Shaping an antibody Fv against Q9YH85

A loop phenylalanine, touched by both antibody chains, marks this site on the target, UniProt Q9YH85. Every structure and outcome here is a computed prediction, plausible but untested by experiment.

Target: ASCIVSGYGHYLTFDGFSFDFQSSCALVLCTTIHGACERSDTFPTFTVTVTAKNEDRDTSLACVVKQVEVEVFNYYIVIHRAYKYTVMINNERLYLPLKLGQGKVNIFAFGFHIVVETDFGLKVVYDWKTFLSVTIPRSFQNLTYGLCGRYNGNPDDDLVAAGGTPRFGVTDFVQSWAKRDTFCR

Starting antibody: VH: QVQLVQSGAEVKKPGSSVKVSCKASGGTFSSYFMSWVRQAPGQGLEWIGGIYPSFGYANYNAKFQGRVTITVDKSTTTAYMELSSLRSEDTAVYFCARESGKSYSYGMDVWGQGTTVTVSS VL: DIQMTQSPSSLSASVGDRVTITCKASQSIDSYVAWYQQKPGKAPKFLIYAASSLQSGVPDRFSGSGSGTDFTLTISSLQPEDFATYFCQQSYDSPYTFGQGTKLEIK

Co-folded model of the target and the binder:
Amino acid sequence: ASCIVSGYGHYLTFDGFSFDFQSSCALVLCTTIHGACERSDTFPTFTVTVTAKNEDRDTSLACVVKQVEVEVFNYYIVIHRAYKYTVMINNERLYLPLKLGQGKVNIFAFGFHIVVETDFGLKVVYDWKTFLSVTIPRSFQNLTYGLCGRYNGNPDDDLVAAGGTPRFGVTDFVQSWAKRDTFCR
Amino acid sequence: QVQLVQSGAEVKKPGSSVKVSCKASGGTFSSYFMSWVRQAPGQGLEWIGGIYPSFGYANYNAKFQGRVTITVDKSTTTAYMELSSLRSEDTAVYFCARESGKSYSYGMDVWGQGTTVTVSS
Amino acid sequence: DIQMTQSPSSLSASVGDRVTITCKASQSIDSYVAWYQQKPGKAPKFLIYAASSLQSGVPDRFSGSGSGTDFTLTISSLQPEDFATYFCQQSYDSPYTFGQGTKLEIK
Repeated sequence: ASCIVSGYGHYLTFDGFSFDFQSSCALVLCTTIHGACERSDTFPTFTVTVTAKNEDRDTSLACVVKQVEVEVFNYYIVIHRAYKYTVMINNERLYLPLKLGQGKVNIFAFGFHIVVETDFGLKVVYDWKTFLSVTIPRSFQNLTYGLCGRYNGNPDDDLVAAGGTPRFGVTDFVQSWAKRDTFCR
Repeated sequence: QVQLVQSGAEVKKPGSSVKVSCKASGGTFSSYFMSWVRQAPGQGLEWIGGIYPSFGYANYNAKFQGRVTITVDKSTTTAYMELSSLRSEDTAVYFCARESGKSYSYGMDVWGQGTTVTVSS
Repeated sequence: DIQMTQSPSSLSASVGDRVTITCKASQSIDSYVAWYQQKPGKAPKFLIYAASSLQSGVPDRFSGSGSGTDFTLTISSLQPEDFATYFCQQSYDSPYTFGQGTKLEIK
């Protein structure tokens, strides 16, 4: 299943629920790490974070994806739109293509996009502008949290806040998935 | 092994629309990036746009924005390009082409046979 | 849009000749260049990717070079089947753009 972020703050969850929200916060799209429990050796853990930027114009209707972060295995991967066809990996800037861990993670250009693929089926596609897609295999059903929802076939429960209390509306949901150290609206 | 087979030639009047199909076989259609490229008689190649079948997300050359719609049907492994408000300068051969999702191979490695679209009054 | 300017527009050569076709980008595009061969009435055929990498099944008499803004396609010893039109294409940014083509004719 795929989760999509597109221009003007549009989100489509793994279960097909769509919502609009514009934010400059670093937001957790999809994570397998939720709660206090230490990781299981059964499935790889990962987190994908997106940071958008509203244009500083008379209107804030244009929204770009400024930065995508992928944490997986021992790699912290940062993709920033200003540094096209390069990535930061554990604080070192490297040029594409990259094969990490003898193929555990592959990062490459494809159709003027950047692609991050893992050996367990995580796939992140970013066009350096407004389009971002996160794809995960079915084995992650009910194992993911974040703005991309739960991946359980039910779009009605996709708006689960980070505190586990879905109440009312998109704003609370999105803000609950904002990373703590960002100042955002 | 991978083949792209396009729909047949079209003759259209100015102001009308045309929809060209491109059926893929012999691969994993959902993993492609499918492009549409046209070539006017005696001219070079012009990229119209492209689409990821797995996402249904289309990207367009701004020259055609507002007149072109690119779509896919994953169940039939077919891509479509519809061009509206046709003019005589839209007379061309229209190709579909794919990029494979394989690492390190960055290009349109499989092309359809082309569809001739003629716009005349 | 990134413009790709090819030269020459056409050239005549004999079987066995070495020919060189160049392509210049209007900005740096690293090595995100492909080369295609097109015969009359046919779709383009993919030859070279990433400026210098030879596509599977393409004869080794074809080679590509360059990075940044200046790129070259070379055919080391022309064969009869090589008479065609050649295009460069940048894949650095949307929209994809092509050079205007170089028609290679038999002398």

Numbering is sequential along each chain, and antibody residues are marked heavy or light. That phenylalanine is target Phe112, which starts against heavy Phe33, Trp47 and Asn59 and light Ser94 and Tyr96.

Would isoleucine in place of heavy Tyr52, glutamate in place of heavy Ser54, arginine in place of heavy Lys102 and threonine in place of light Ser91 improve on the start? Yes, a predicted improvement, and the new running best. Heavy Ile52 gives up tyrosine's hydrogen bonds but still rests against target Phe110 and His113. Heavy Glu54 pairs its negative charge with target Lys123, and the light Thr91 backbone hydrogen-bonds to target Tyr85. Heavy Arg102 finds no lasting partner. No single change can claim the credit.

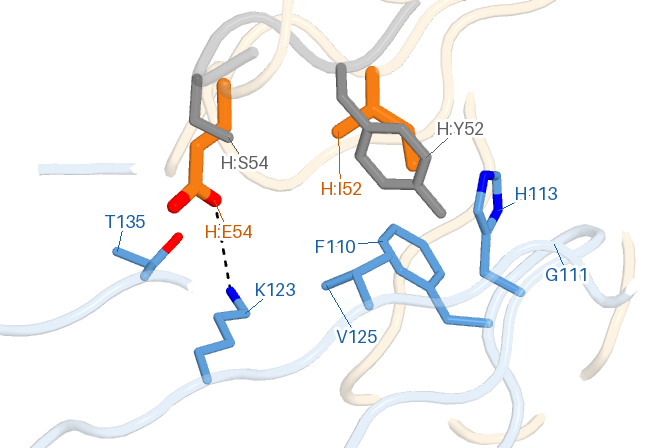
Isoleucine in place of heavy Tyr52 and glutamate in place of heavy Ser54 (old side chains gray, new orange), with target Phe110, His113 and Lys123 (blue). Here and below, any dashes link polar atoms that lie close in one sampled model; a bond that most other predictions lack is treated as absent in the text.

If I introduce leucine in place of heavy Phe33 and tryptophan in place of heavy Phe55, does binding go down? Yes, predicted binding drops steeply. The old rings lie against target Phe110, Gly111 and Phe112, and Val125 and Ser133, respectively. The variant cannot be placed reliably, so lost aromatic packing or crowding by tryptophan are only guesses.

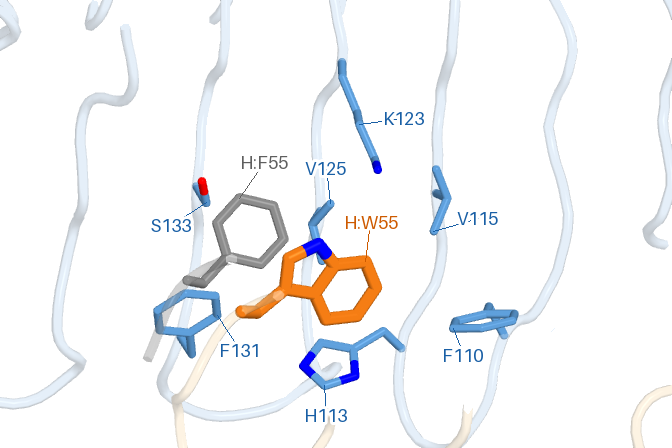
Tryptophan in place of heavy Phe55, with target Phe110, Val125 and Ser133.

Is a design with tryptophan in place of heavy Tyr106, tyrosine in place of light Asp30 and serine in place of light Thr91 worth pursuing? Not for predicted binding, which is about unchanged. Heavy Trp106 reaches target Pro97 as well as Ala109, and light Tyr30 meets target Tyr95. Lost backbone hydrogen bonds to target Tyr85 and Lys129 may offset that packing.

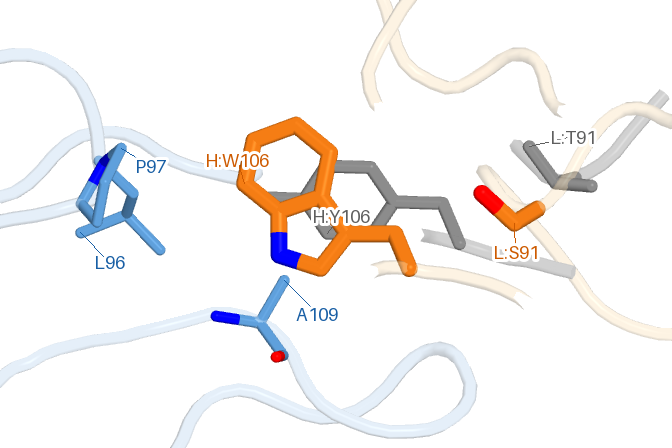
Tryptophan in place of heavy Tyr106 and serine in place of light Thr91, with target Leu96, Pro97 and Ala109.

May I ask whether serine in place of heavy Glu54, tryptophan in place of heavy Tyr106 and serine in place of light Thr91 loosen the hold? No, the modelled hold is much the same. The links to target Lys123, Ala109 and Tyr85 fade, while heavy Ser103 gains a backbone bond to target Ala109 and heavy Ser105 meets target Gly111. The salt bridge appears dispensable.

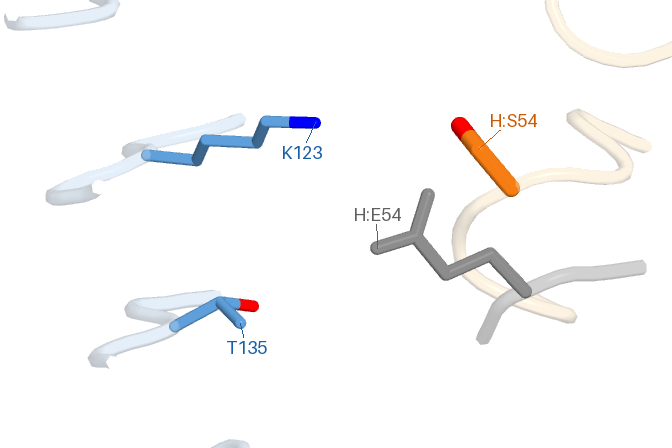
Serine in place of heavy Glu54, with target Lys123 and Thr135.

Would aspartate in place of heavy Ser31 improve the running best? Yes, a computed improvement, and it is carried forward. Either residue only grazes target Phe110, and heavy Arg102 now sits near the similarly charged target Lys123. These contacts do not explain the gain.

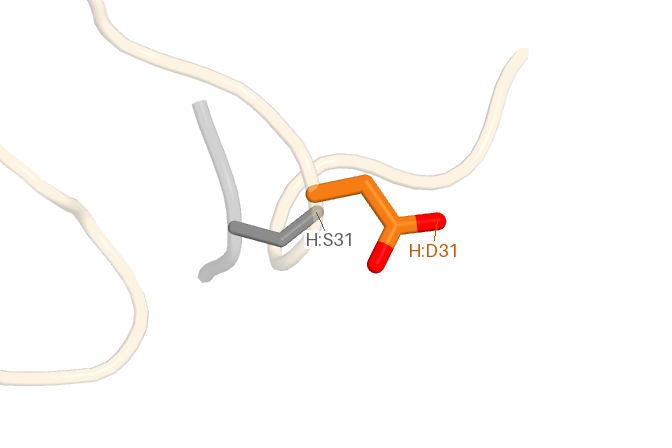
Aspartate in place of heavy Ser31, with no target residue near enough to draw.

So if I introduce tyrosine in place of heavy Asp31, does binding go down? Probably, according to the prediction, so aspartate stays. The ring reaches target Phe108 and hydrogen-bonds to target Glu117 and Lys123, while light Ser94 loses its bond to target Lys129. Added contacts need not help, perhaps because charged groups must shed water to make them.

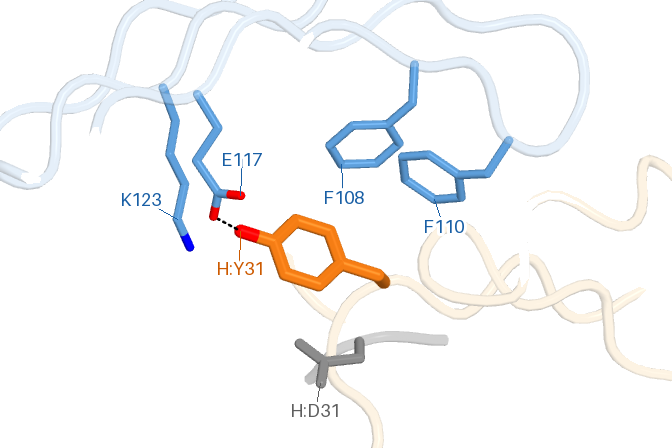
Tyrosine in place of heavy Asp31, with target Phe108, Phe110, Glu117 and Lys123.

Is asparagine in place of light Ser94 worth pursuing? No, it is predicted to bind worse. Both residues touch target Phe112 and bond through the backbone to target Lys129, and heavy Asn59 even gains a hydrogen bond to target His113. The loss goes unexplained.

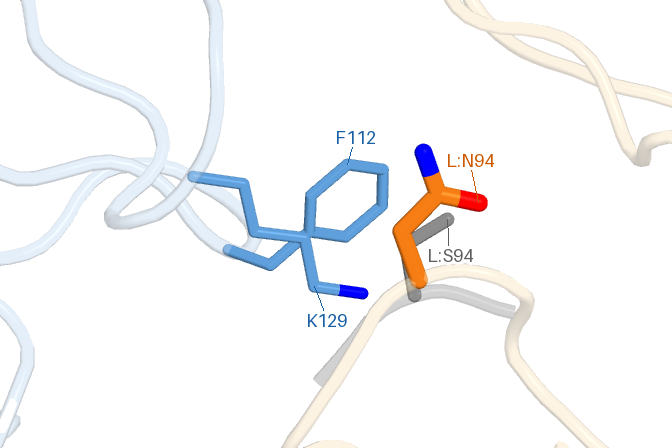
Asparagine in place of light Ser94, with target Phe112 and Lys129.

Do tyrosine in place of heavy Gly27, serine in place of heavy Asp31 and serine in place of light Thr91 reduce the hold? No, the computed hold is essentially unaffected, and the running best stands. Heavy Tyr27 has no stable target partner, and heavy Ser31 merely brushes target Phe110. This time serine at light 91 makes the backbone bond to target Tyr85, so that bond does not require threonine.

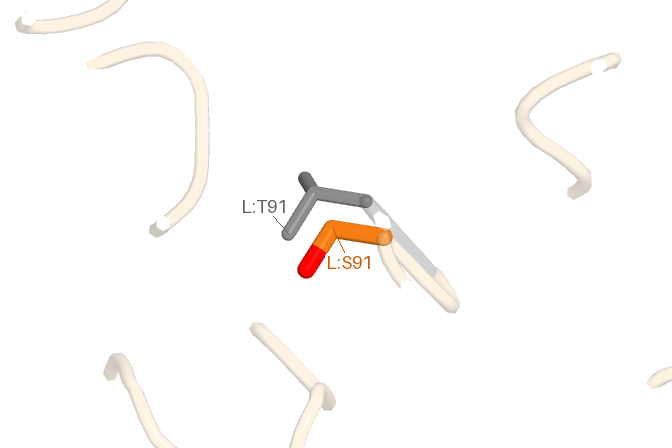
Serine in place of light Thr91, with no target residue near enough to draw.

Would serine in place of heavy Asp31, proline in place of heavy Ser105 and asparagine in place of light Ser94 improve our hit? Yes, a predicted improvement, which becomes the running best. The antibody shifts, and heavy Pro105 settles against target Tyr85, where serine had no lasting contact. Light Asn94 keeps target Phe112 but lacks the Lys129 bond. Proline stiffens loops and packs well against aromatic rings, making it a plausible cause, though it is never tested alone.

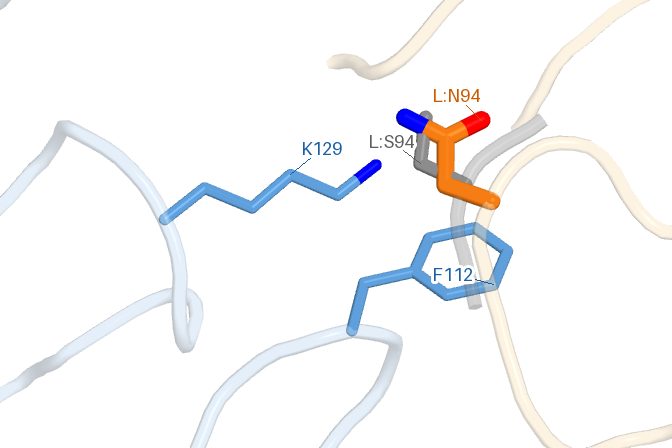
Asparagine in place of light Ser94, with target Phe112 and Lys129.

If I introduce tyrosine in place of heavy Gly27, proline in place of heavy Ser100, valine in place of heavy Ser103 and serine in place of light Thr91, does binding go down? No, predicted binding rises slightly, and these changes are kept. Heavy Val103 preserves the backbone bond to target Ala109, the other changed residues make little or no contact, and heavy Phe33 regains target Phe110. Proline and branched valine may steady the loop.

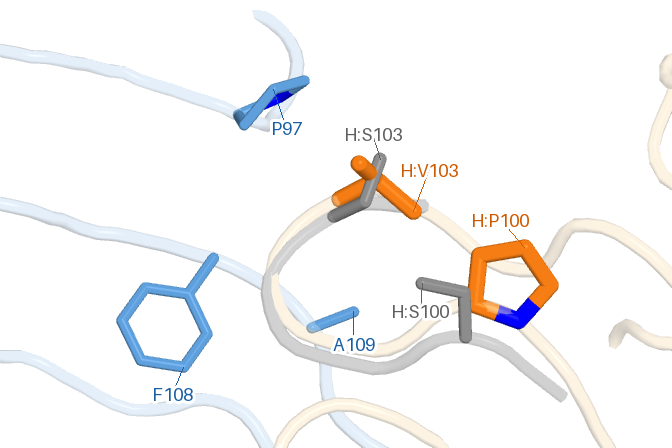
Valine in place of heavy Ser103 and proline in place of heavy Ser100, with target Pro97, Phe108 and Ala109.

Is a design with threonine in place of heavy Ala58 and leucine in place of both light Val33 and light Ser91 worth pursuing? Not for binding, which is modelled as about unchanged. None of these positions engages the target closely, before or after. Heavy Val103 and Tyr104 gain packing around target Pro97 without evident benefit.

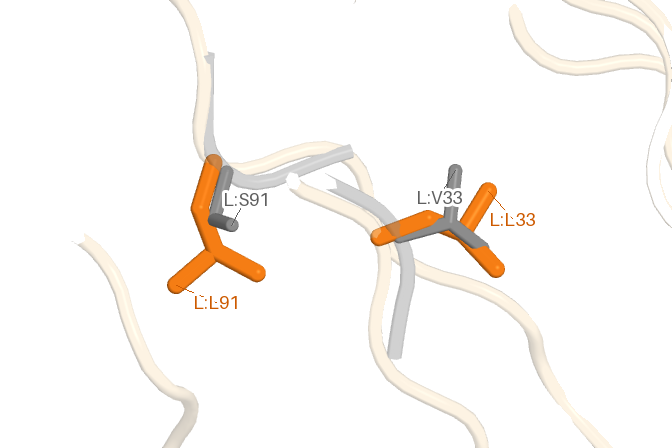
Leucine in place of light Ser91 and light Val33, with no target residue near enough to draw.

Might tryptophan in place of heavy Phe55 and serine in place of heavy Val103 reduce the hold? Yes, the predicted hold is slightly reduced. The larger ring keeps target Val115 but trades Lys123 and Val125 for Phe110, and heavy Glu54 loses its salt bridge. Heavy Ser103 retains the backbone bond. Tryptophan may fit poorly, though losing valine could also matter.

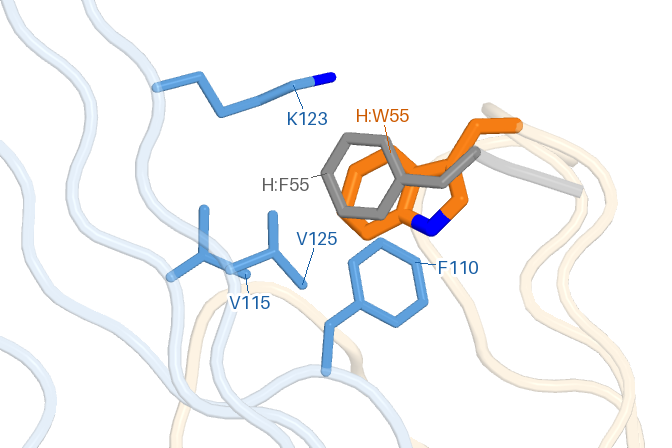
Tryptophan in place of heavy Phe55, with target Phe110, Val115, Lys123 and Val125.

Would leucine in place of heavy Phe55, threonine in place of heavy Ala58 and leucine in place of light Ser91 improve the running best? Yes, a slight predicted improvement, and it is adopted. Heavy Leu55 keeps only target Lys123, while heavy Thr58 and light Leu91 skim the surface. Heavy Glu54 again loses its salt bridge, but heavy Asn59 hydrogen-bonds to the target Phe112 backbone and light Asp30 to target Tyr95. The smaller residue at heavy 55 may let the interface settle differently.

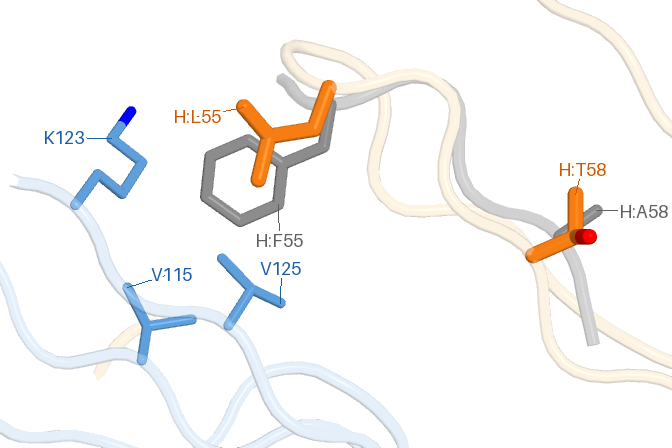
Leucine in place of heavy Phe55 and threonine in place of heavy Ala58, with target Val115, Lys123 and Val125.

So if I introduce leucine in place of light Val33, does binding go down? No, predicted binding holds steady, and valine stays. Neither residue has a lasting target contact, and the bond from light Asp30 to target Tyr95 disappears at no apparent cost.

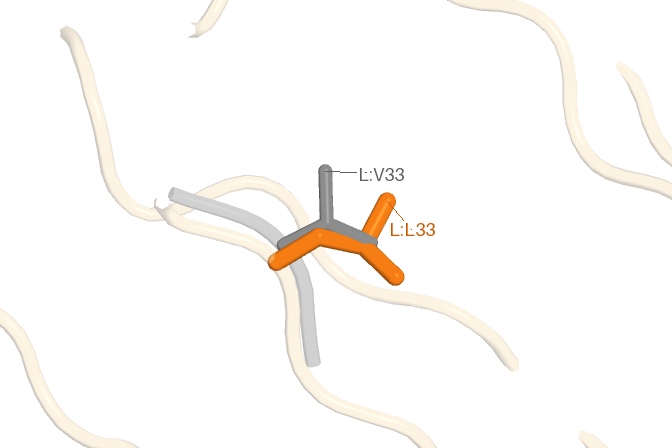
Leucine in place of light Val33, with no target residue near enough to draw.

The overall best is the design that adds heavy Leu55, heavy Thr58 and light Leu91, predicted to be far better than the start and with a confidently modelled interface: VH: QVQLVQSGAEVKKPGSSVKVSCKASGYTFSSYFMSWVRQAPGQGLEWIGGIIPELGYTNYNAKFQGRVTITVDKSTTTAYMELSSLRSEDTAVYFCAREPGRVYPYGMDVWGQGTTVTVSS VL: DIQMTQSPSSLSASVGDRVTITCKASQSIDSYVAWYQQKPGKAPKFLIYAASSLQSGVPDRFSGSGSGTDFTLTISSLQPEDFATYFCQQLYDNPYTFGQGTKLEIK

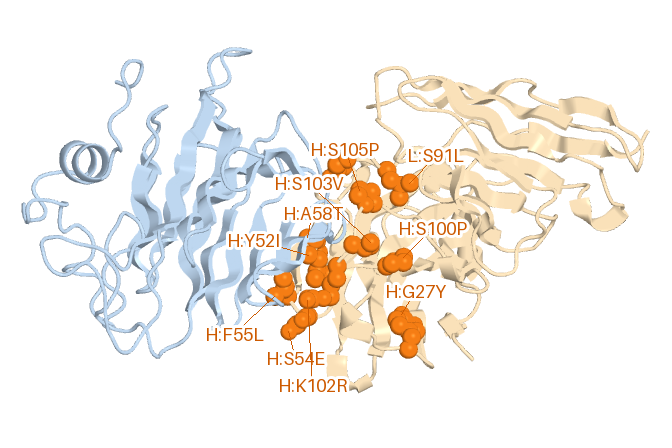
The whole final complex, with the target pale blue, the antibody pale orange and side chains that differ from the start as orange spheres.

The predictions favor hydrophobic cover over target Phe110 through His113, supplied by heavy Phe33, Trp47 and Ile52 and light Tyr96, with hydrogen bonds from heavy Asn59. They favor rings around target Tyr85, from light Tyr32 and Tyr92 and heavy Pro105. Heavy Tyr57 covers target Val125 and Phe131, and a proline-bearing heavy loop pairs its backbone with target Ala109. Opposite charges meet where heavy Arg102 faces target Glu117 and light Asp93 faces target Lys84, whereas a salt bridge to target Lys123 seems optional.

At heavy 55 the predictions lean toward leucine or phenylalanine and away from tryptophan, especially alongside leucine at heavy 33, though these changes are only tested in groups. Tyrosine at heavy 31 is probably best avoided, and asparagine at light 94 is disfavored alone but tolerated with other changes.